The target is a DUF7710 domain-containing protein from Desulfovibrio cuneatus, or possibly one domain of it.

Target sequence: MIHSNEIIFVWVFTAPGGQFPGGVFHSKTAAEVWIKKYNLTGTLTKYPVNIGAFDFAVEKGWYKPKEGKYSSDFIAKFSCASMEHYHFEDGDYS

Starting binder, a 93-residue miniprotein: MSKILKARVIAIDENTGEEFFKDVEYDLKKDEMKVLSSADHEILNSISSDTLQKVLKDVAYNQPPDGQVIVHGGFQFITKKLKENEYELIVEK

The two are predicted to dock like this:
């Protein structure tokens, strides 16, 4: 098989100040329905499956790693604002 | 009441530890950033308004804890939450 390595994405919802996602969805539409159902406030972000955010940002060219090591804490707490995401307030895009 | 994020962007000289500040506010309702003051420093001067506004918007909406790393526009920002809507952001290129 020549083609079996396409990146799969999911949509992850987080509330302001929360460290734990409230939901993970296979499509943006599924997440939107759920967000509207409960009039949620938070951020919906598109994440690659099986690729960490640090690695993904490097692969996309959104982050240029410097020489040397990165701490475990830096990698674990890494986020990239260039990853596709949307903000919601009371169930609506804001 | 408008929600206003107040932020101090801090560049640190790696050799001396001297700190340089860019003080900004971001208005969530208007989606507008205002620069209150900025030191004349290479890193601070190089951050485009669009880059900084995007980061401030994400901070305002997500209220991240201390130590969150946010990268955008060729810069990394490490958060320090002083209180709701009041942050310091350590910046490196």

At the site, a binder strand pairs with the target backbone at Lys77, Ser79 and Ala81, beside the target's aromatic Tyr63, Phe74 and Phe78. A binder helix lies against target His85 and His87. All structures and binding changes here are predicted, not measured. Each mutant is built on the baseline, the best design so far.

## Mutant 1

The binder gets serine in place of Asp58, which hydrogen-bonds to target His85 and His87, and glutamine in place of Ile70, which grazes target Ser79 and Ala81. In simulations, this variant is predicted to bind far less favorably than the starting design. No reliable pose emerges, so losing the histidine bonds is only a possible cause.

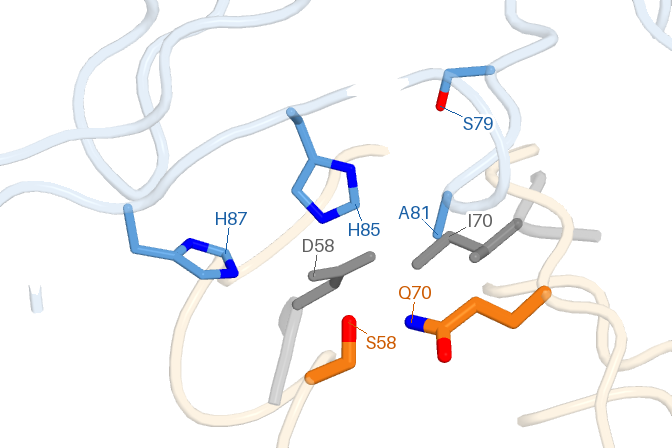
Ser58 and Gln70 with target Ser79, Ala81, His85 and His87; old side chains are gray, new ones orange and target residues blue. Dashes in these pictures mark polar contacts in a single prediction; only those that persist from model to model count as bonds in the text.

## Mutant 2

Lysine goes in place of Leu28, a loop residue without steady target contact, and glutamine in place of Asn62, which hydrogen-bonds to target Gly17 and Thr43. When you put both in, predicted affinity rises, and this becomes the baseline. Lys28 forms a salt bridge with target Glu89, while Gln62 keeps the backbone bond to target Gly17 and rests against target Thr43 and His87. Either could explain the gain.

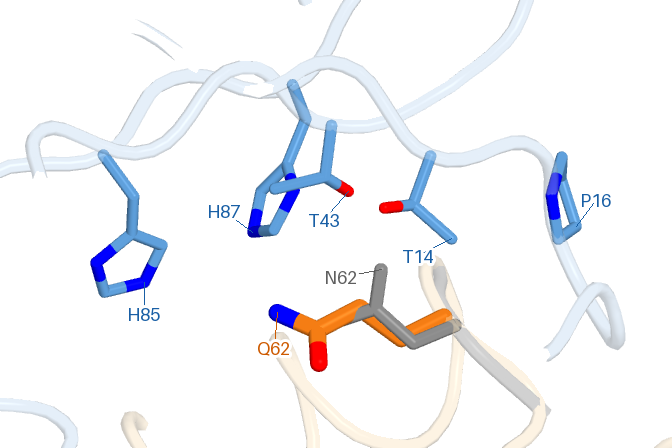
Glutamine in place of Asn62, near target Thr43, His85 and His87.

## Mutant 3

Here we have glutamate in place of Gln63, a loop residue against target Pro16, and methionine in place of Gln76, which hydrogen-bonds to target Tyr63 and touches Phe74. The pair would seem to leave computed affinity lower. Both keep their packing, but Met76 lacks the hydrogen bond. That loss or the new negative charge may be responsible.

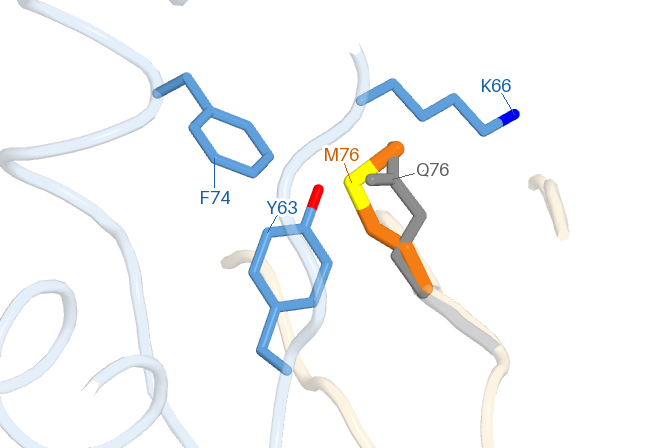
Methionine in place of Gln76, near target Tyr63, Lys66 and Phe74.

## Mutant 4

This mutant has alanine in place of Asp58, the histidines' partner, and threonine in place of Val71, which sits on the pairing strand against target Tyr63, Phe78 and Cys80. One would expect it to bind much more weakly than the baseline. Ala58 makes no lasting contact, and Thr71 bonds to the backbone of target Ser79 but leaves Cys80. Lost histidine bonds and a hydroxyl in a greasy spot are both plausible costs.

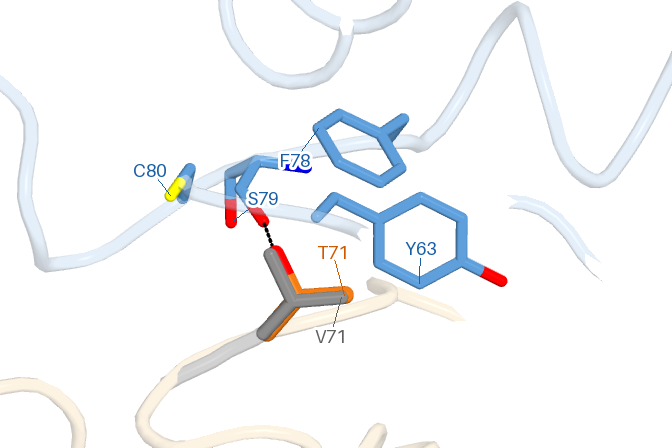
Threonine in place of Val71, near target Tyr63, Phe78, Ser79 and Cys80.

## Mutant 5

The helix takes leucine in place of Lys54, which touches target Ala81 and hydrogen-bonds to His85, and threonine in place of Tyr61, which lies across target His87, Glu89 and Ser94. What this produces is much weaker predicted binding. Leu54 hardly reaches the target, Thr61 keeps only target His87, and the binder's Lys28 loses its salt bridge. The helix probably needs the reach of the original side chains.

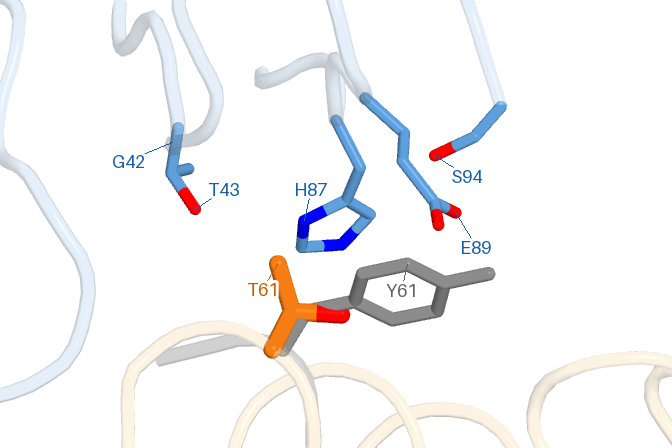
Threonine in place of Tyr61, near target His87, Glu89 and Ser94.

## Mutant 6

Alanine goes in place of Gln63, beside target Pro16, and leucine in place of Val69, a strand residue against target Phe74, Lys77 and Phe78. Modelled binding comes out far weaker than the baseline's. Backbone pairing survives, but Leu69 stops packing against target Lys77, and binder Val71 leaves target Cys80. Leucine may fit this stretch less well than compact, strand-favoring valine.

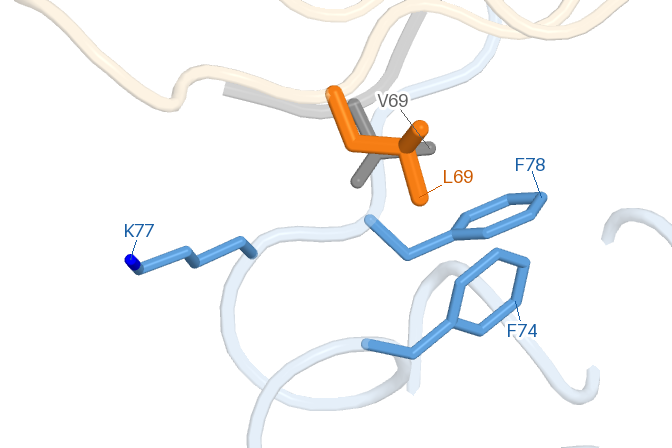
Leucine in place of Val69, near target Phe74, Lys77 and Phe78.

## Mutant 7

Next come isoleucine in place of Val71, which touches target Tyr63, Phe78 and Cys80, and phenylalanine in place of Gln76, which hydrogen-bonds to that tyrosine. In simulations, the variant's predicted binding is far less favorable. Ile71 loses target Cys80, and Phe76 meets target Tyr63 and Phe74 with no hydrogen bond. The extra bulk may crowd this aromatic patch.

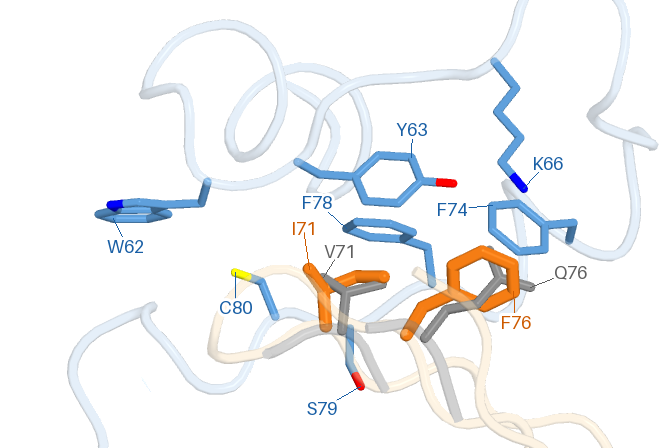
Ile71 and Phe76, near target Tyr63, Phe74, Phe78 and Cys80.

## Mutant 8

The binder gets asparagine in place of Lys54, which contacts target Ala81 and His85, and phenylalanine in place of Gln68, which hydrogen-bonds to target Ser79 and the Lys77 backbone. When you put these in, predicted affinity falls. Asn54 has no steady partner and Phe68 only brushes target Lys77, so missing hydrogen bonds at either position are a likely cause.

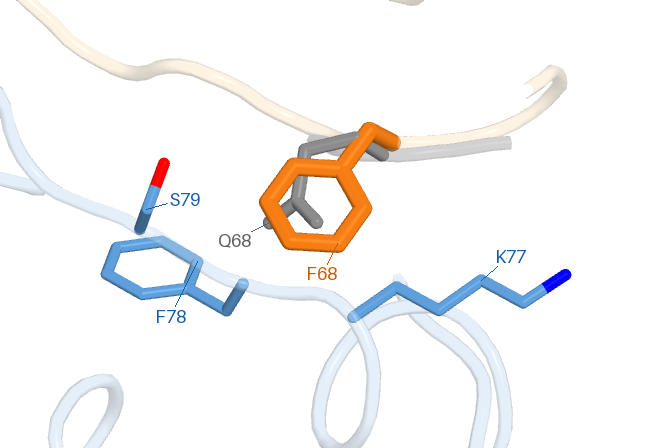
Phenylalanine in place of Gln68, near target Lys77, Phe78 and Ser79.

## Mutant 9

Tyrosine goes in place of Gln63, beside target Pro16, and aspartate in place of Gln68, the partner of target Lys77 and Ser79. This would seem to leave computed affinity far lower. The binder's new Tyr63 still meets the proline, but Asp68 loses the glutamine's bonds. Aspartate is shorter and its side chain cannot donate hydrogen bonds, which may be why.

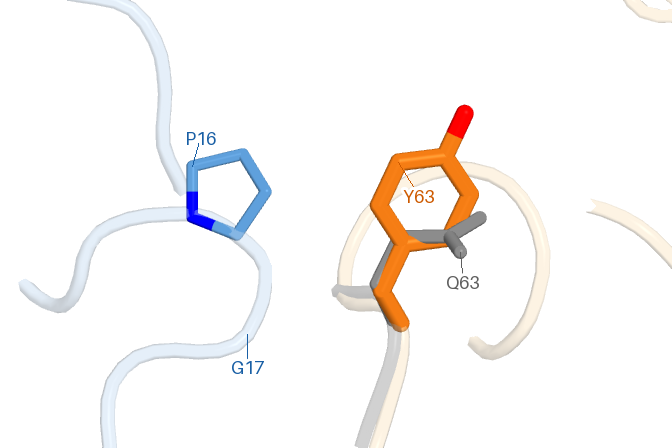
Tyrosine in place of Gln63, near target Pro16 and Gly17.

## Mutant 10

The pairing strand takes phenylalanine in place of Gln68 and leucine in place of Val69, both of which bond to target Lys77 and Ser79. One would expect much weaker binding than the baseline's. Leu69 keeps its backbone bonds, but Phe68 makes only glancing contact, and binder Lys54, Val71 and Gln76 also lose interactions. The strand probably sits less snugly.

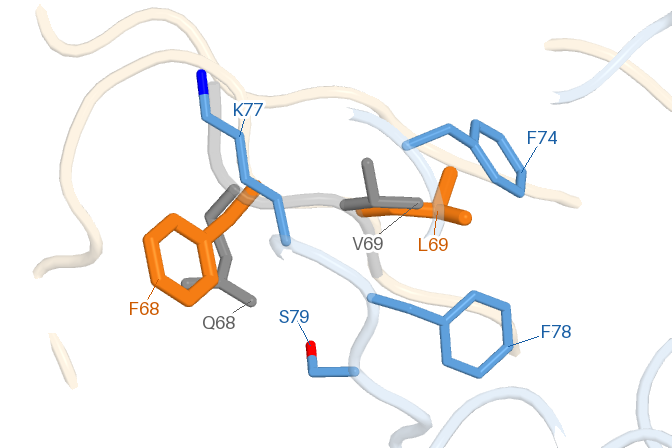
Phe68 and Leu69, near target Phe74, Lys77, Phe78 and Ser79.

## Mutant 11

The only mutation is arginine in place of Gln63, which leans on target Pro16. What it produces is essentially unaltered predicted binding, and the baseline stays. Arg63 makes the same contact, suggesting that the proline needs no particular end group on this side chain.

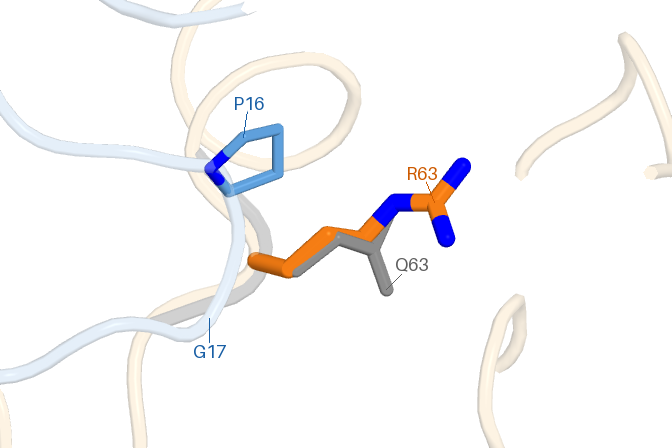
Arginine in place of Gln63, near target Pro16 and Gly17.

## Mutant 12

Arginine goes in place of Gln62, which rests on target Thr43 and His87, and isoleucine in place of Val71, against target Tyr63, Phe78 and Cys80. Modelled binding comes out far weaker. Arg62 trades target His87 for a hydrogen bond to Thr45. Ile71 keeps its contacts, though binder Gln76 loses its bond to target Tyr63. Both Ile71 mutants fare badly, hinting at limited room, but neither isolates that mutation.

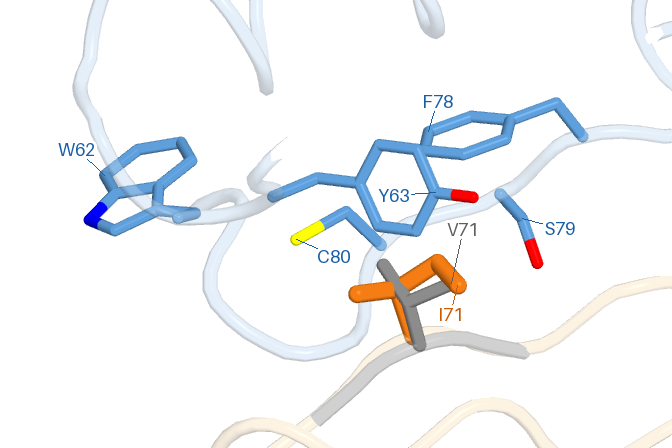
Isoleucine in place of Val71, near target Tyr63, Phe78 and Cys80.

## Mutant 13

Histidine goes in place of both Tyr61, which spans target His87, Glu89 and Ser94, and Pro65, a loop residue against target Gln19. In simulations, this variant is predicted to bind less favorably than the baseline. His65 adds a bond to the backbone of target Gly17, but His61 reaches only target His87. The smaller ring, or a loop loosened without proline, may outweigh the new bond.

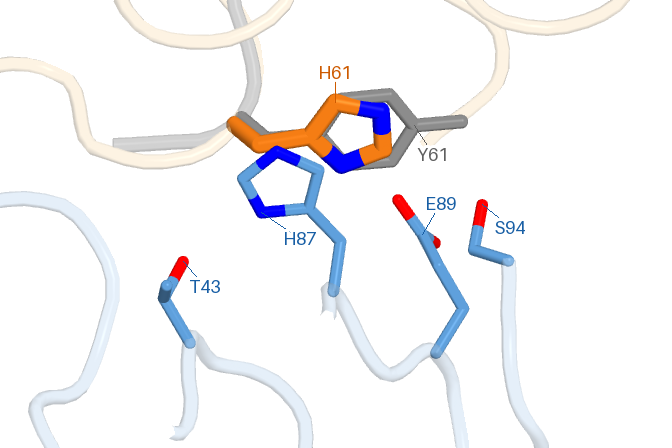
Histidine in place of Tyr61, near target His87, Glu89 and Ser94.

## Mutant 14

The binder gets arginine in place of Lys57, which touches target His87, and asparagine in place of Lys93, whose backbone bonds to target Lys66. When you put these in, predicted affinity roughly holds, and neither is kept. Arg57 adds a bond to the backbone of target Ser94 without evident benefit. Asn93 retains the existing bond, presumably because it needs no side chain.

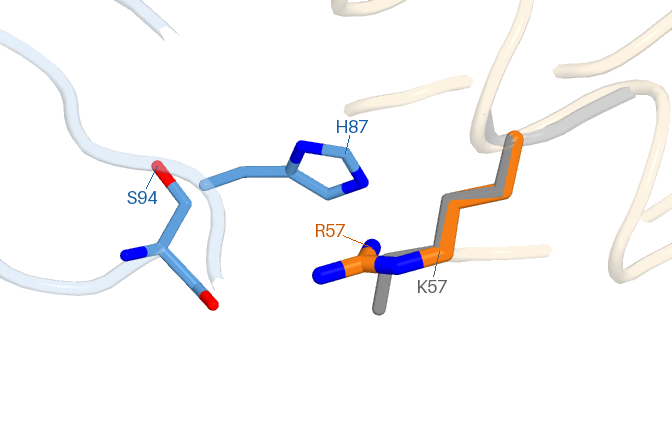
Arginine in place of Lys57, near target His87 and Ser94.

## Mutant 15

Phenylalanine goes in place of His72, which sits on the pairing strand against target Ala81. This would seem to leave computed affinity higher, and it joins the baseline. Phe72 lies against both target Ala81 and Ser82, although binder Gln76 loses its bond to target Tyr63. A nonpolar ring probably covers these small residues better.

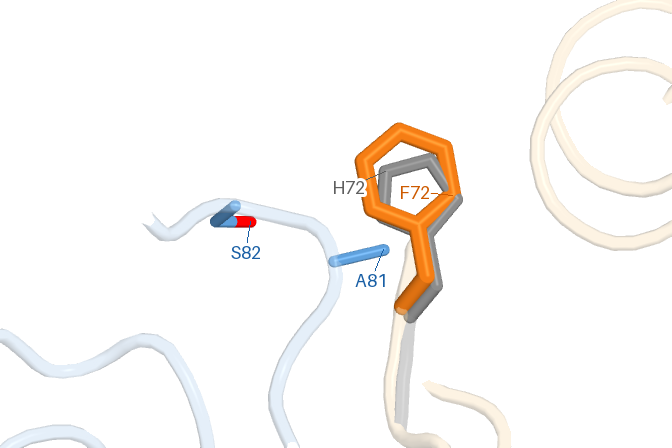
Phenylalanine in place of His72, near target Ala81 and Ser82.

## Mutant 16

This mutant has histidine in place of Glu92, which forms a salt bridge with target Lys66. One would expect it to bind about as tightly as the baseline, which stays. His92 makes no lasting contact, while binder Gln76 regains its bond to target Tyr63. The bridge may be worth little, or the restored bond may compensate.

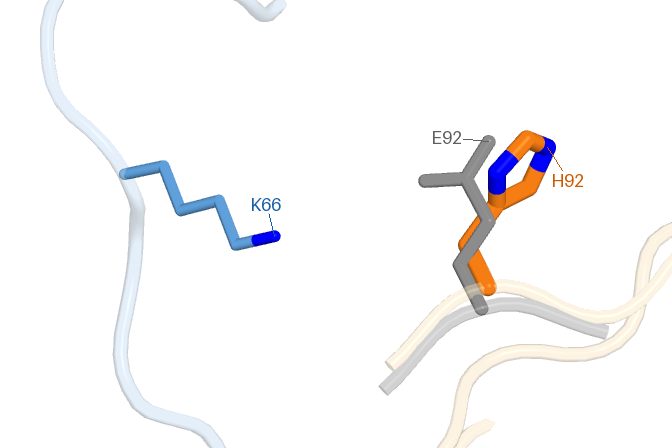
Histidine in place of Glu92, near target Lys66.

## Mutant 17

Isoleucine goes in place of Gln62, which touches target Thr43 and His87 and bonds through its backbone to target Gly17. What this produces is practically unchanged predicted binding, so glutamine stays. Ile62 keeps all those contacts, suggesting that the side-chain amide is dispensable.

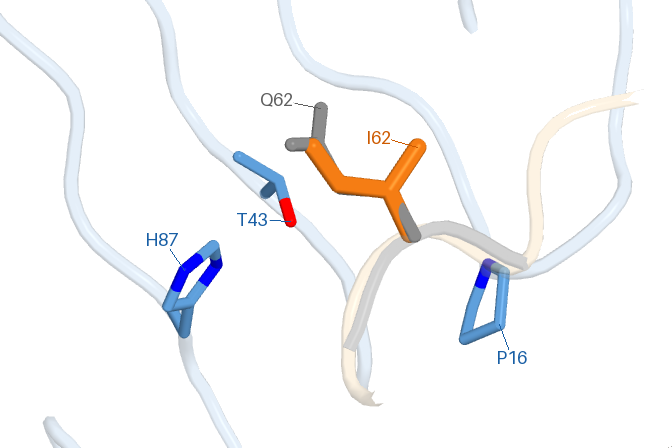
Isoleucine in place of Gln62, near target Pro16, Thr43 and His87.

## Mutant 18

Here we have serine in place of Tyr61, which covers target His87, Glu89 and Ser94, and phenylalanine in place of Gln68, which bonds to target Lys77 and Ser79. Modelled binding comes out far weaker. Ser61 keeps only target His87, and Phe68 leans on target Lys77 without hydrogen bonding. Both losses probably matter, in line with earlier mutants at these positions.

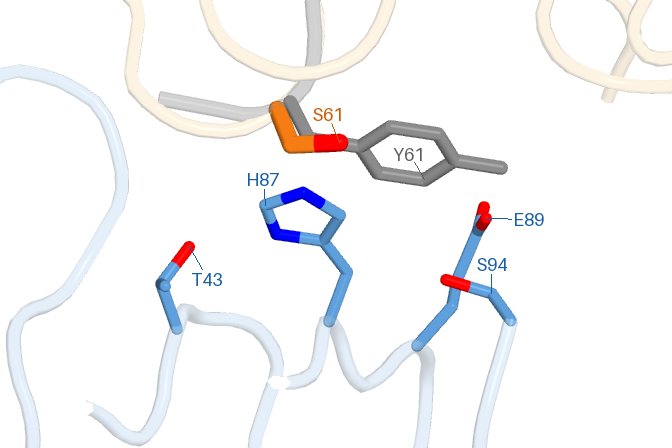
Serine in place of Tyr61, near target His87, Glu89 and Ser94.

## Mutant 19

Alanine goes in place of Gln62, against target Thr43 and His87, and methionine in place of Gln63, against target Pro16. In simulations, the variant is predicted to bind about as favorably as the baseline, and it is not kept. Met63 still meets the proline, while Ala62 retains only its backbone bond to target Gly17. Side-chain packing at binder position 62 therefore looks minor.

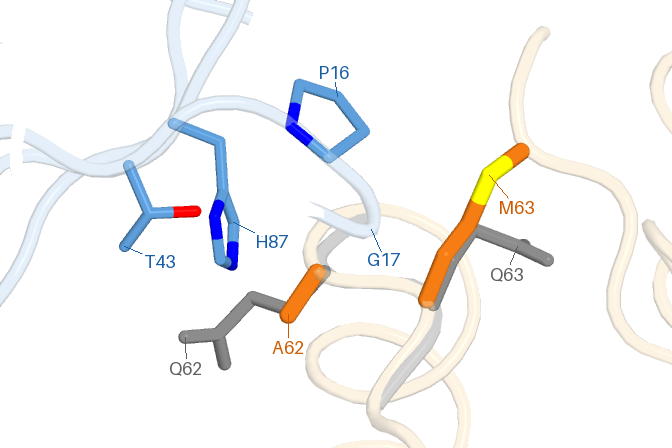
Ala62 and Met63, near target Pro16, Gly17, Thr43 and His87.

## The best design and what the target wants

The best design is mutant 15, which carries Lys28, Gln62 and Phe72 and is predicted to bind far better than the start.

Final sequence: MSKILKARVIAIDENTGEEFFKDVEYDKKKDEMKVLSSADHEILNSISSDTLQKVLKDVAYQQPPDGQVIVFGGFQFITKKLKENEYELIVEK

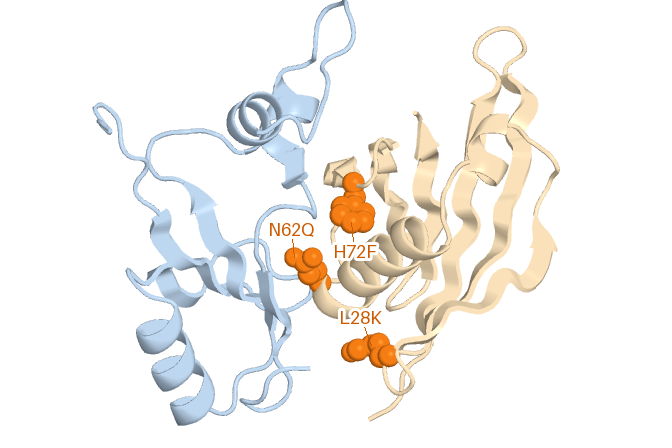
The final complex, with the target pale blue, the binder pale orange and side chains that differ from the start as orange spheres.

The predictions favor a binder strand paired with target Lys77 to Ala81. It carries hydrogen-bonding Gln68, compact Val69 and Val71 against the target's aromatics, and nonpolar Phe72, the only gain traced to a single mutation. On the binder helix, they favor Asp58 bonding to the target histidines, long Lys54 and the broad ring of Tyr61. Nearby, binder Lys28 offers a positive charge to target Glu89, and the tolerance at position 62 makes it the likelier source of their shared gain.

Binder positions 57, 62, 63, 92 and 93 each accept at least one replacement with little predicted change. The predictions disfavor larger side chains at 69 and 71, threonine at 71, smaller ones at 54, 58 and 61, and losing glutamine at 68 or 76. All of those warnings come from paired mutations, so each position's share remains uncertain.